User: The target is an addiction module antidote protein of the HigA family, from Verrucomicrobiae.

Target sequence: MNLKTNPAAGLIHDELEARGIAASRAAEGMHIPRSRLSDIFGGRKGVSVDTALRIERYLGISASLLMRLQADFDLSKATREKGAELKRTIKPLTV

Starting minibinder sequence: SEERRRRRKLKWALIRLLMLIYKRAEDPEITEIAEKILKHVLSDGDFEEAAKIFLENAEKLLKFIEKNGLPVEKFKEILKAFREA

A model of the two together, with the target as the first chain:
Amino acid sequence: MNLKTNPAAGLIHDELEARGIAASRAAEGMHIPRSRLSDIFGGRKGVSVDTALRIERYLGISASLLMRLQADFDLSKATREKGAELKRTIKPLTV
Amino acid sequence: SEERRRRRKLKWALIRLLMLIYKRAEDPEITEIAEKILKHVLSDGDFEEAAKIFLENAEKLLKFIEKNGLPVEKFKEILKAFREA
């Protein structure tokens, strides 16, 4: 599946918007820098395990779900960037 | 517009339902369905593909929702909206 943007970032953003919570207030409540949320929403950073746990505590969003969405995005991006080269250079193991 | 507002409310309802399903499901089949729909809604904005996957798996999702005491009425509202679109 080709993921154009990070769905973990999208989930966090949509939940804050749906609840009417400003990103600055959420960052304060989670004890993280405001720039971390800005970077996540801007696509400059992924969601780390530490941040996922803080989001789970603050918003109730499953940290496991956030990490799965993040991993799928990372894999989608890496497949687009490296997939052809890996296919050319690494041969599948024959049984 | 009115349709854009309805689409946004439907999107949020779908996301909330899928998060409830994900939280309660231990079955990988159910969690994979929920994650796939979420990815379409949250990443590429392909709401039509999300609806297709939801409809293709509606029976499995409904059985899970009923078994686990999740909001059947909300599921049916979303299902109706997708069938009419």

Reply: All structures and changes in binding described here are computed, and none is measured.

User: The first trial puts phenylalanine in place of Tyr22, in the binder's first helix, and aspartate in place of Glu35, in its second. What happens?

Reply: Predicted affinity is far lower. In the starting design, our baseline, Tyr22 hydrogen-bonds to the target's Ser64 and Arg68 and rests against Leu65, while Glu35 forms a salt bridge with Arg68. Phenylalanine lacks the hydroxyl and aspartate has less reach, so both could loosen the hold on Arg68, but the variant has no reliable pose to check.

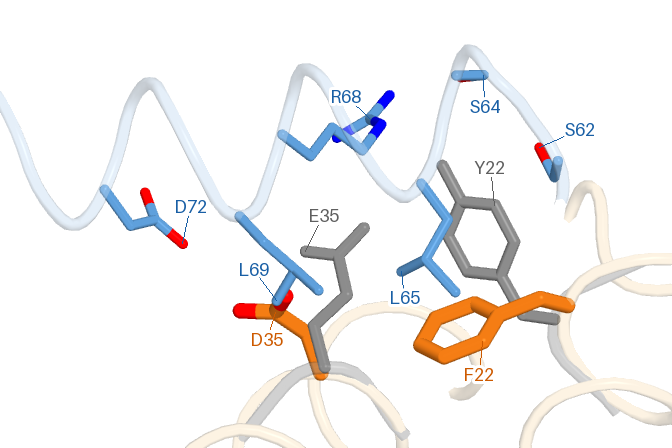
Phenylalanine in place of Tyr22 and aspartate in place of Glu35, overlaid on the baseline pose near target Ser64 and Arg68, with old side chains gray, new ones orange and target residues blue. Only one of the repeated predictions is pictured each time, with dashes for its possible hydrogen bonds; some don't hold up in repeat predictions, and the text doesn't count them.

User: What about phenylalanine in place of Tyr22 with glutamine in place of Leu38?

Reply: This is a large predicted loss, with no dependable placement of the binder. Leu38, in the second helix, sits against the target's Leu65, as Tyr22 does. A polar amide plausibly suits that hydrophobic patch less well, though the two mutations cannot be separated.

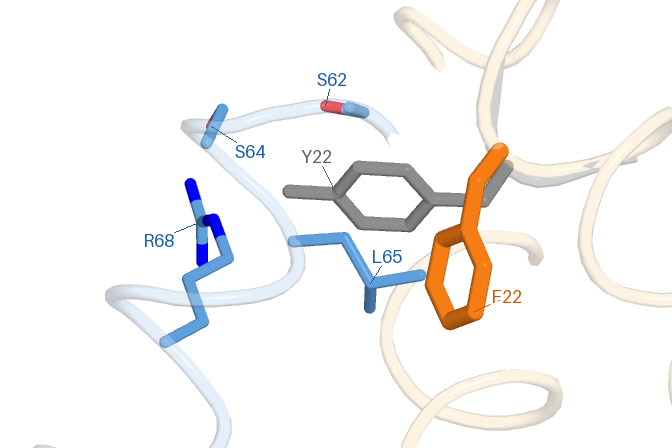
Phenylalanine in place of Tyr22, overlaid on the baseline pose beside target Ser64, Leu65 and Arg68.

User: Further along the second helix, how do arginine in place of Lys39 and methionine in place of His40 fare?

Reply: They come out behind in the prediction. Arginine keeps the salt bridge to the target's Asp72 and touches Pro7, but gives up lysine's packing against Met1, Leu3 and Leu69. Methionine meets the target's Met1, as histidine does. The charge pairing survives, so the difference may lie in how either new side chain fits.

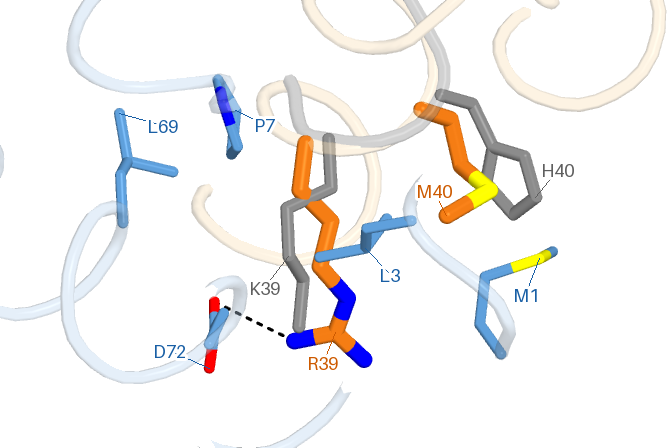
Arginine in place of Lys39 and methionine in place of His40, with target Met1, Leu3, Pro7, Leu69 and Asp72.

User: In the first helix, suppose we have alanine in place of Ile15, threonine in place of Arg16 and leucine in place of Tyr22?

Reply: The variant is predicted to bind far more weakly, and its pose is uncertain. Ile15 and Arg16 only graze the target, around Glu15. Tyr22 has more to lose, and leucine may be a poor substitute for a broad ring lying against the target's Leu65 and Arg68.

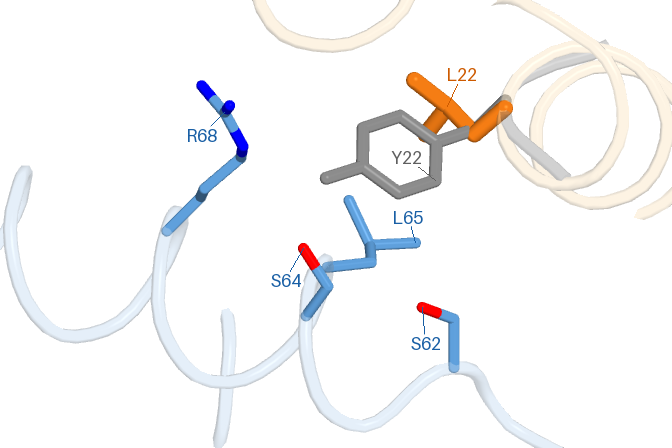
Leucine in place of Tyr22, overlaid on the baseline pose near target Ser64, Leu65 and Arg68.

User: And arginine in place of Tyr22, with phenylalanine in place of Leu42?

Reply: Expect a steep reduction in affinity. Leu42, in the second helix, nestles against the target's Pro7 and Leu11, where a rigid ring may not fit. Arginine at 22 would bring positive charge toward the target's Arg68. Without a trustworthy pose, both explanations are inferences.

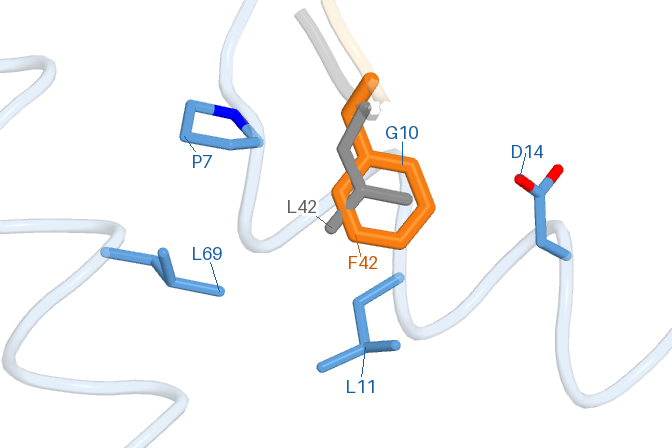
Phenylalanine in place of Leu42, overlaid on the baseline pose among target Pro7, Gly10 and Leu11.

User: What follows from tryptophan in place of Tyr22, valine in place of Leu42 and isoleucine in place of Ser43?

Reply: The combination falls far behind in the prediction, with no clear binding arrangement. Ser43 lies close against the target's N-terminal loop, hydrogen-bonding to the backbone of Lys4 and Thr5. Isoleucine could crowd that spot, and valine shortens the reach toward Pro7 and Leu11. Tryptophan's own effect cannot be read from this mixture.

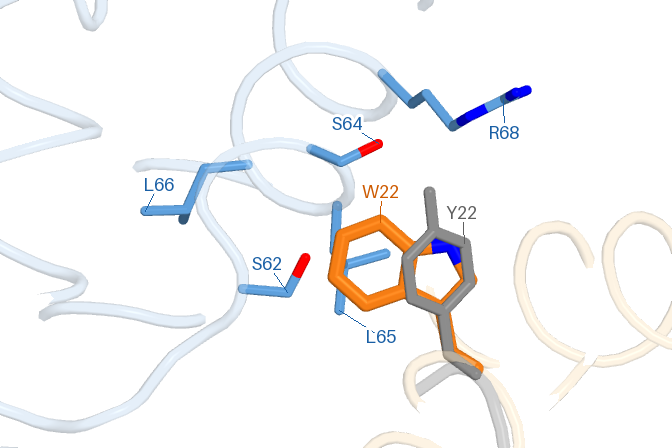
Tryptophan in place of Tyr22, overlaid on the baseline pose beside target Ser64, Leu65 and Arg68.

User: How about glutamate in place of Arg16 and phenylalanine in place of Tyr22?

Reply: Predicted affinity is much lower, and the pose is unresolved. Glutamate would put negative charge near the target's Glu15. Phenylalanine at 22 has now accompanied three different partners in large predicted losses, which casts suspicion on it without isolating it.

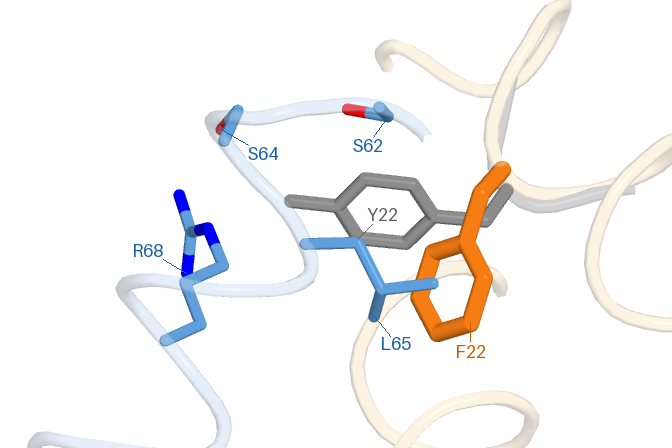
Phenylalanine in place of Tyr22, overlaid on the baseline pose with target Ser62, Ser64, Leu65 and Arg68.

User: Along the first helix, what of arginine in place of Lys11, valine in place of Ile15 and leucine in place of Met19?

Reply: These are expected to reduce affinity. Arginine preserves the salt bridge with the target's Asp14, and valine barely reaches that residue. Met19 spans the target's Leu11 and Glu15, whereas leucine meets only Leu11, so a longer, unbranched side chain may fit better. The binder's Lys39 also loses contact with the target's Met1.

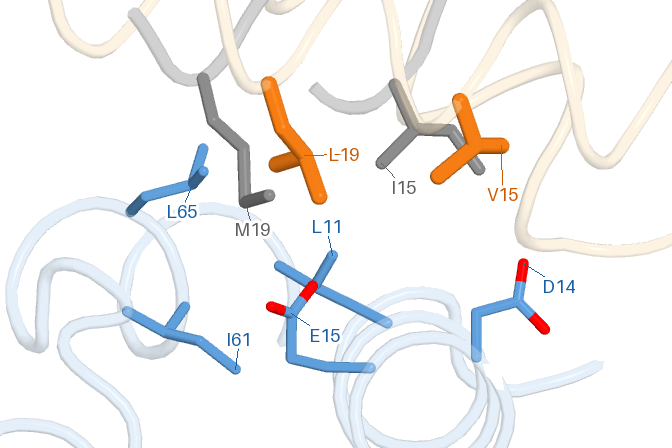
Leucine in place of Met19 and valine in place of Ile15, near target Leu11, Asp14 and Glu15.

User: What if tyrosine goes in place of both Arg16 and Ser43?

Reply: A large loss is predicted, and no convincing pose emerges. Arg16 has little contact to give up, but Ser43 is tucked against the target's Leu3 and Pro7. A bulky ring there would probably push the binder away from the loop backbone.

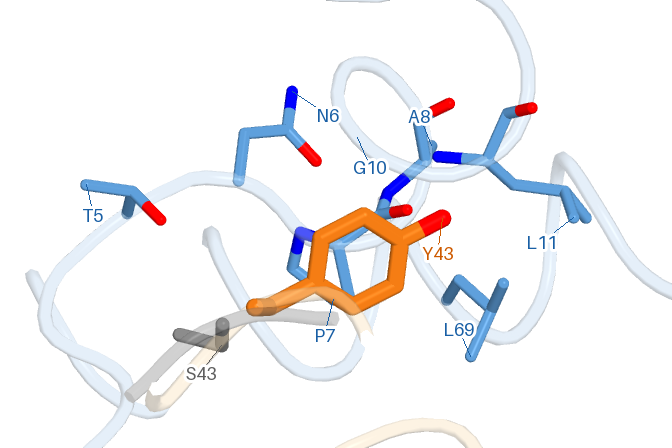
Tyrosine in place of Ser43, overlaid on the baseline pose near target Thr5, Asn6 and Pro7.

User: And glutamate in place of Leu42 with arginine in place of Ser43?

Reply: The pair is predicted to bind much more weakly, again without a reliable pose. Glutamate would press a charge against the target's nonpolar Pro7 and Leu11, while arginine would need far more room than serine. Either could be responsible.

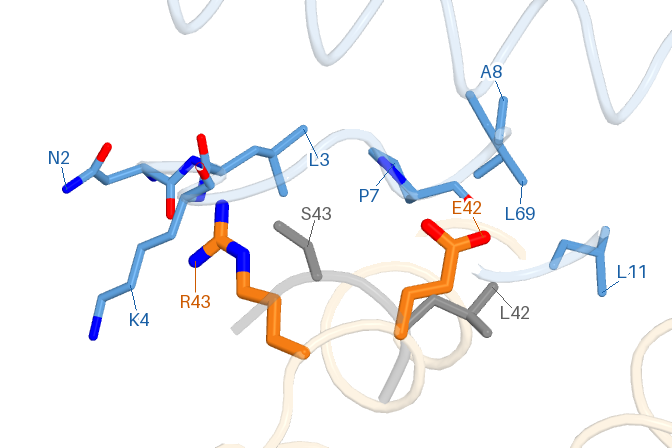
Glutamate in place of Leu42 and arginine in place of Ser43, overlaid on the baseline pose near target Leu3, Pro7 and Leu11.

User: In the second helix, what about tyrosine in place of His40 and asparagine in place of Asp44?

Reply: This comes out ahead in the prediction and becomes the baseline, carrying both mutations forward. Tyrosine keeps histidine's packing on the target's Met1. Asp44 only brushes the target's Asn2 and Lys4, but asparagine hydrogen-bonds to the backbone of both. Its amide can donate hydrogen bonds where a carboxylate cannot, a plausible advantage, although tyrosine may also contribute.

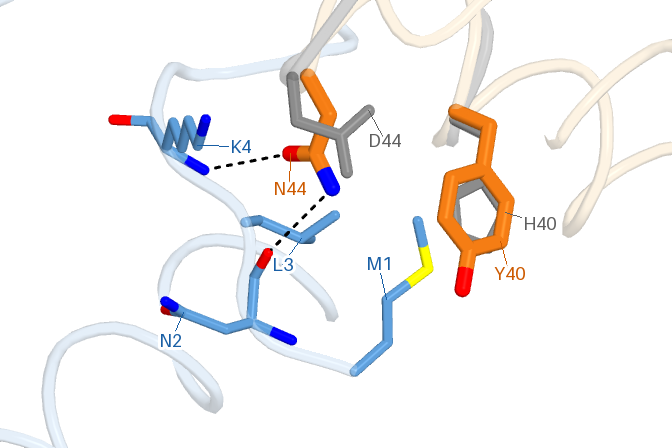
Asparagine in place of Asp44 and tyrosine in place of His40, with target Met1, Asn2, Leu3 and Lys4.

User: From there, how do arginine in place of Lys11, alanine in place of Ser43 and aspartate in place of Asn44 do?

Reply: Predicted affinity drops sharply. Arginine hardly reaches the target's Asp14, so that salt bridge is gone. Alanine still rests on Leu3 and Pro7 but loses serine's hydrogen bonds. Aspartate trades the bonds to the target's Asn2 and Lys4 for contact with Thr5. Elsewhere, the binder's Tyr22 loses its bond to the target's Ser64, suggesting a wider shift.

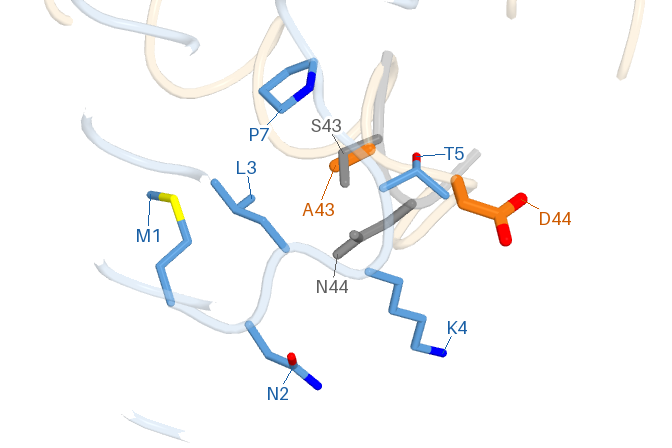
Alanine in place of Ser43 and aspartate in place of Asn44, beside target Asn2, Leu3, Lys4, Thr5 and Pro7.

User: What about proline in place of Lys11, with aspartate in place of Asn44?

Reply: That lands far behind in the prediction. Proline makes no lasting contact, forfeiting the bridge to the target's Asp14, and may distort the first helix. Aspartate again rests on the target's Thr5 without asparagine's backbone bonds. That fits a preference for the amide, but position 11 changes in both of these trials.

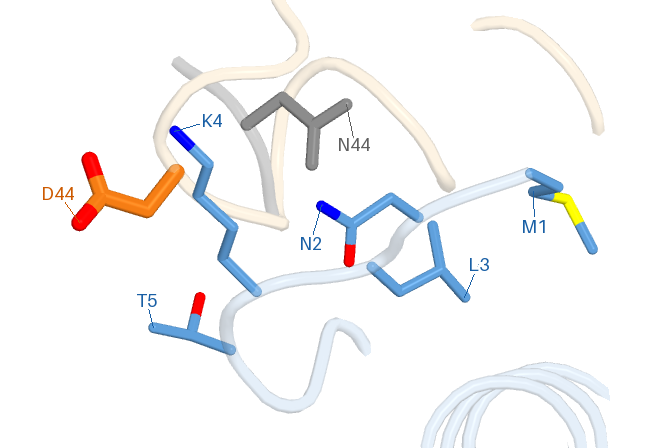
Aspartate in place of Asn44, next to target Asn2, Lys4 and Thr5.

User: And glutamate in place of Lys11, histidine in place of Arg16 and arginine in place of Lys36?

Reply: They are expected to reduce affinity greatly, and the binder's placement is uncertain. Glutamate would turn attraction to the target's Asp14 into repulsion, the likeliest explanation. Arg16 only skims the target's Glu15 and Ala18, and Lys36, in the second helix, has no consistent contact.

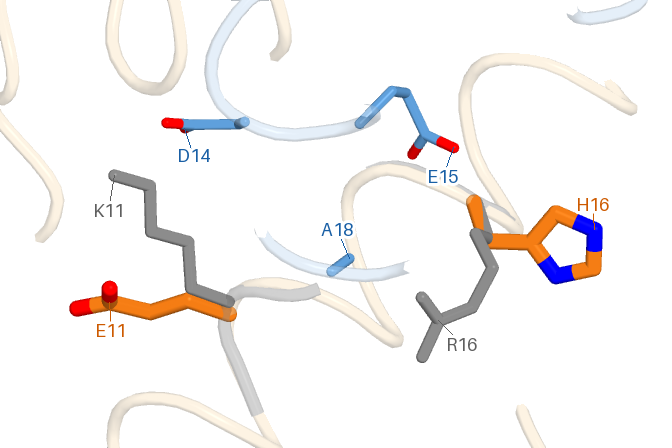
Histidine in place of Arg16 and glutamate in place of Lys11, overlaid on the baseline pose near target Asp14, Glu15 and Ala18.

User: What happens with tryptophan in place of Tyr22, aspartate in place of Glu32 and glycine in place of Ser43?

Reply: The variant is predicted to bind more tightly, and all three mutations enter the baseline. Tryptophan lies against the target's Ser64, Leu65 and Arg68 without tyrosine's hydrogen bond, so broad aromatic packing may be enough. Glycine bonds backbone to backbone with the target's Lys4 and Thr5, and the binder's Leu42 gains a backbone bond to Thr5 too. Removing the side chain seems to let the chains approach closely. Position 32, in the second helix, has no steady contact before or after. No single mutation can claim the gain.

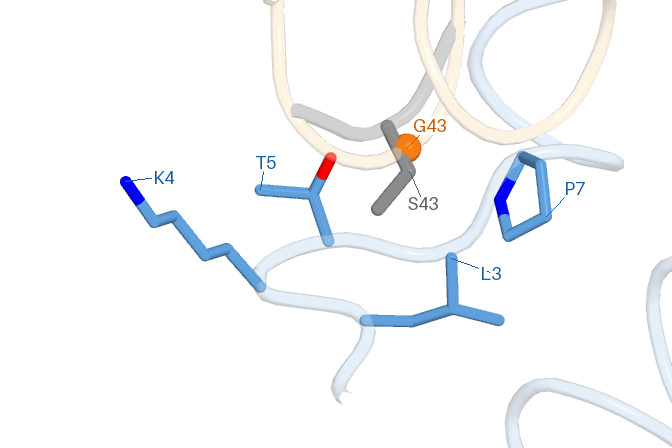
Glycine in place of Ser43, against target Leu3, Lys4, Thr5 and Pro7.

User: How do arginine in place of Trp12, in the first helix, and alanine in place of Lys39 compare?

Reply: Predicted affinity is about unchanged, so the baseline stays. Arginine abandons tryptophan's packing on the target's Glu17 and Ala18. Alanine still touches Met1 and Asp72 but loses Leu3 and the salt bridge. New contacts may compensate: the binder's Asp32 pairs with the target's Arg68, and its Glu35 packs against Leu65 and Arg68.

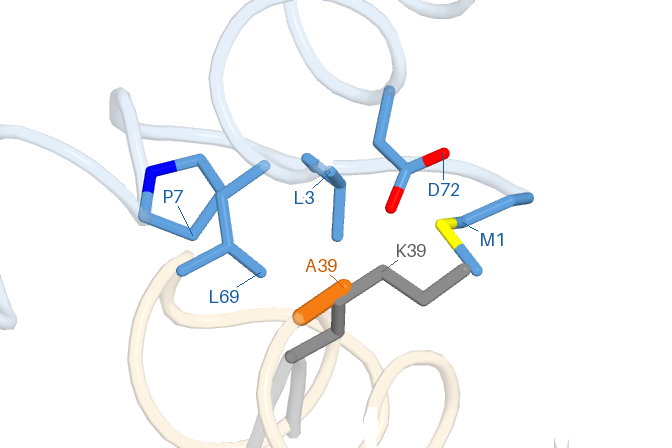
Alanine in place of Lys39, with target Met1, Leu3 and Asp72.

User: What about histidine in place of Arg16 and arginine in place of Asn44?

Reply: The predicted loss is large, with no credible pose. In this baseline Arg16 forms a salt bridge with the target's Glu15, which the shorter, mostly neutral histidine is unlikely to keep. Arginine at 44 may be too long to reproduce asparagine's bonds to the target's Asn2 and Lys4.

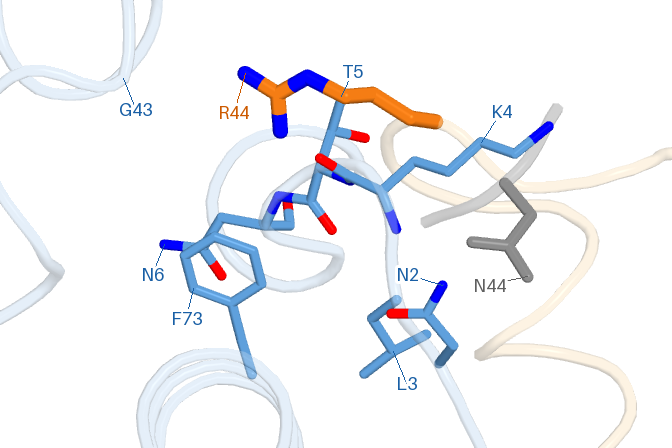
Arginine in place of Asn44, overlaid on the baseline pose near target Asn2, Leu3 and Lys4.

User: In the first helix, what of lysine in place of Arg8 and glutamine in place of Met19?

Reply: These are expected to enhance affinity, and both join the baseline. Lysine forms a salt bridge with the target's Glu17, which arginine scarcely reaches. Glutamine loses methionine's contact with the target's Leu65, but keeps Leu11 and adds a hydrogen bond to Glu15. A long side chain with a polar tip appears to suit this border between nonpolar and acidic surface, though the credit cannot be divided. The binder's Lys23 also gains a bond to the backbone of the target's Gly60.

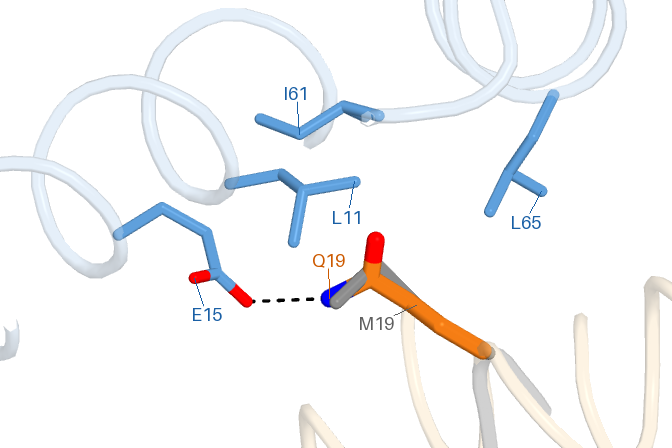
Glutamine in place of Met19, near target Leu11, Glu15 and Leu65.

User: Which design is best overall?

Reply: That last variant, which comes out far ahead of the start in the prediction and has a confidently modelled interface. It carries Lys8, Gln19, Trp22, Asp32, Tyr40, Gly43 and Asn44.

Its sequence is: SEERRRRKKLKWALIRLLQLIWKRAEDPEITDIAEKILKYVLGNGDFEEAAKIFLENAEKLLKFIEKNGLPVEKFKEILKAFREA

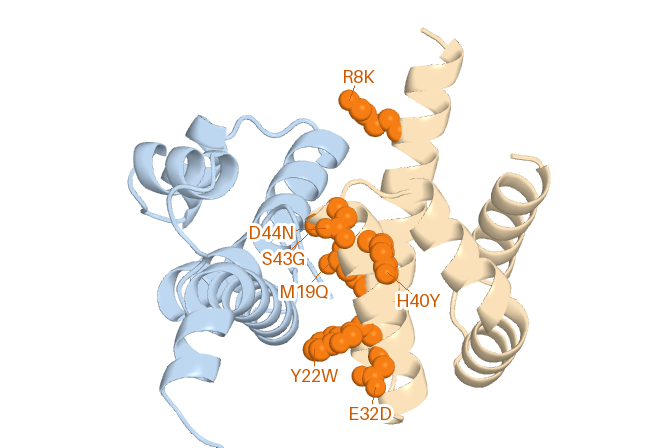
The whole final complex, with the target pale blue, the binder pale orange and side chains that differ from the start as orange spheres.

User: What does this target want from a binder?

Reply: The predictions favor a close fit to its N-terminal loop, with glycine at binder position 43 and asparagine at 44 bonding to the backbone, and tyrosine at 40 against the target's Met1. They favor leucines at 38 and 42 covering the target's Leu65, Pro7 and Leu11, and a large aromatic at 22, tryptophan or tyrosine, against Leu65 and Arg68, with the binder's Glu35 pairing with that arginine.

Along the target's acidic helix, they favor lysines at 8 and 11 and arginine at 16, facing Glu17, Asp14 and Glu15, with glutamine at 19. The binder's Trp12 and Lys39 make contacts but appear more replaceable.

The predictions disfavor bulk at 43, charge at 42 or 44, an acid or proline at 11, and phenylalanine, leucine or arginine at 22. Every mutation comes paired with others, so these preferences are inferred from combinations.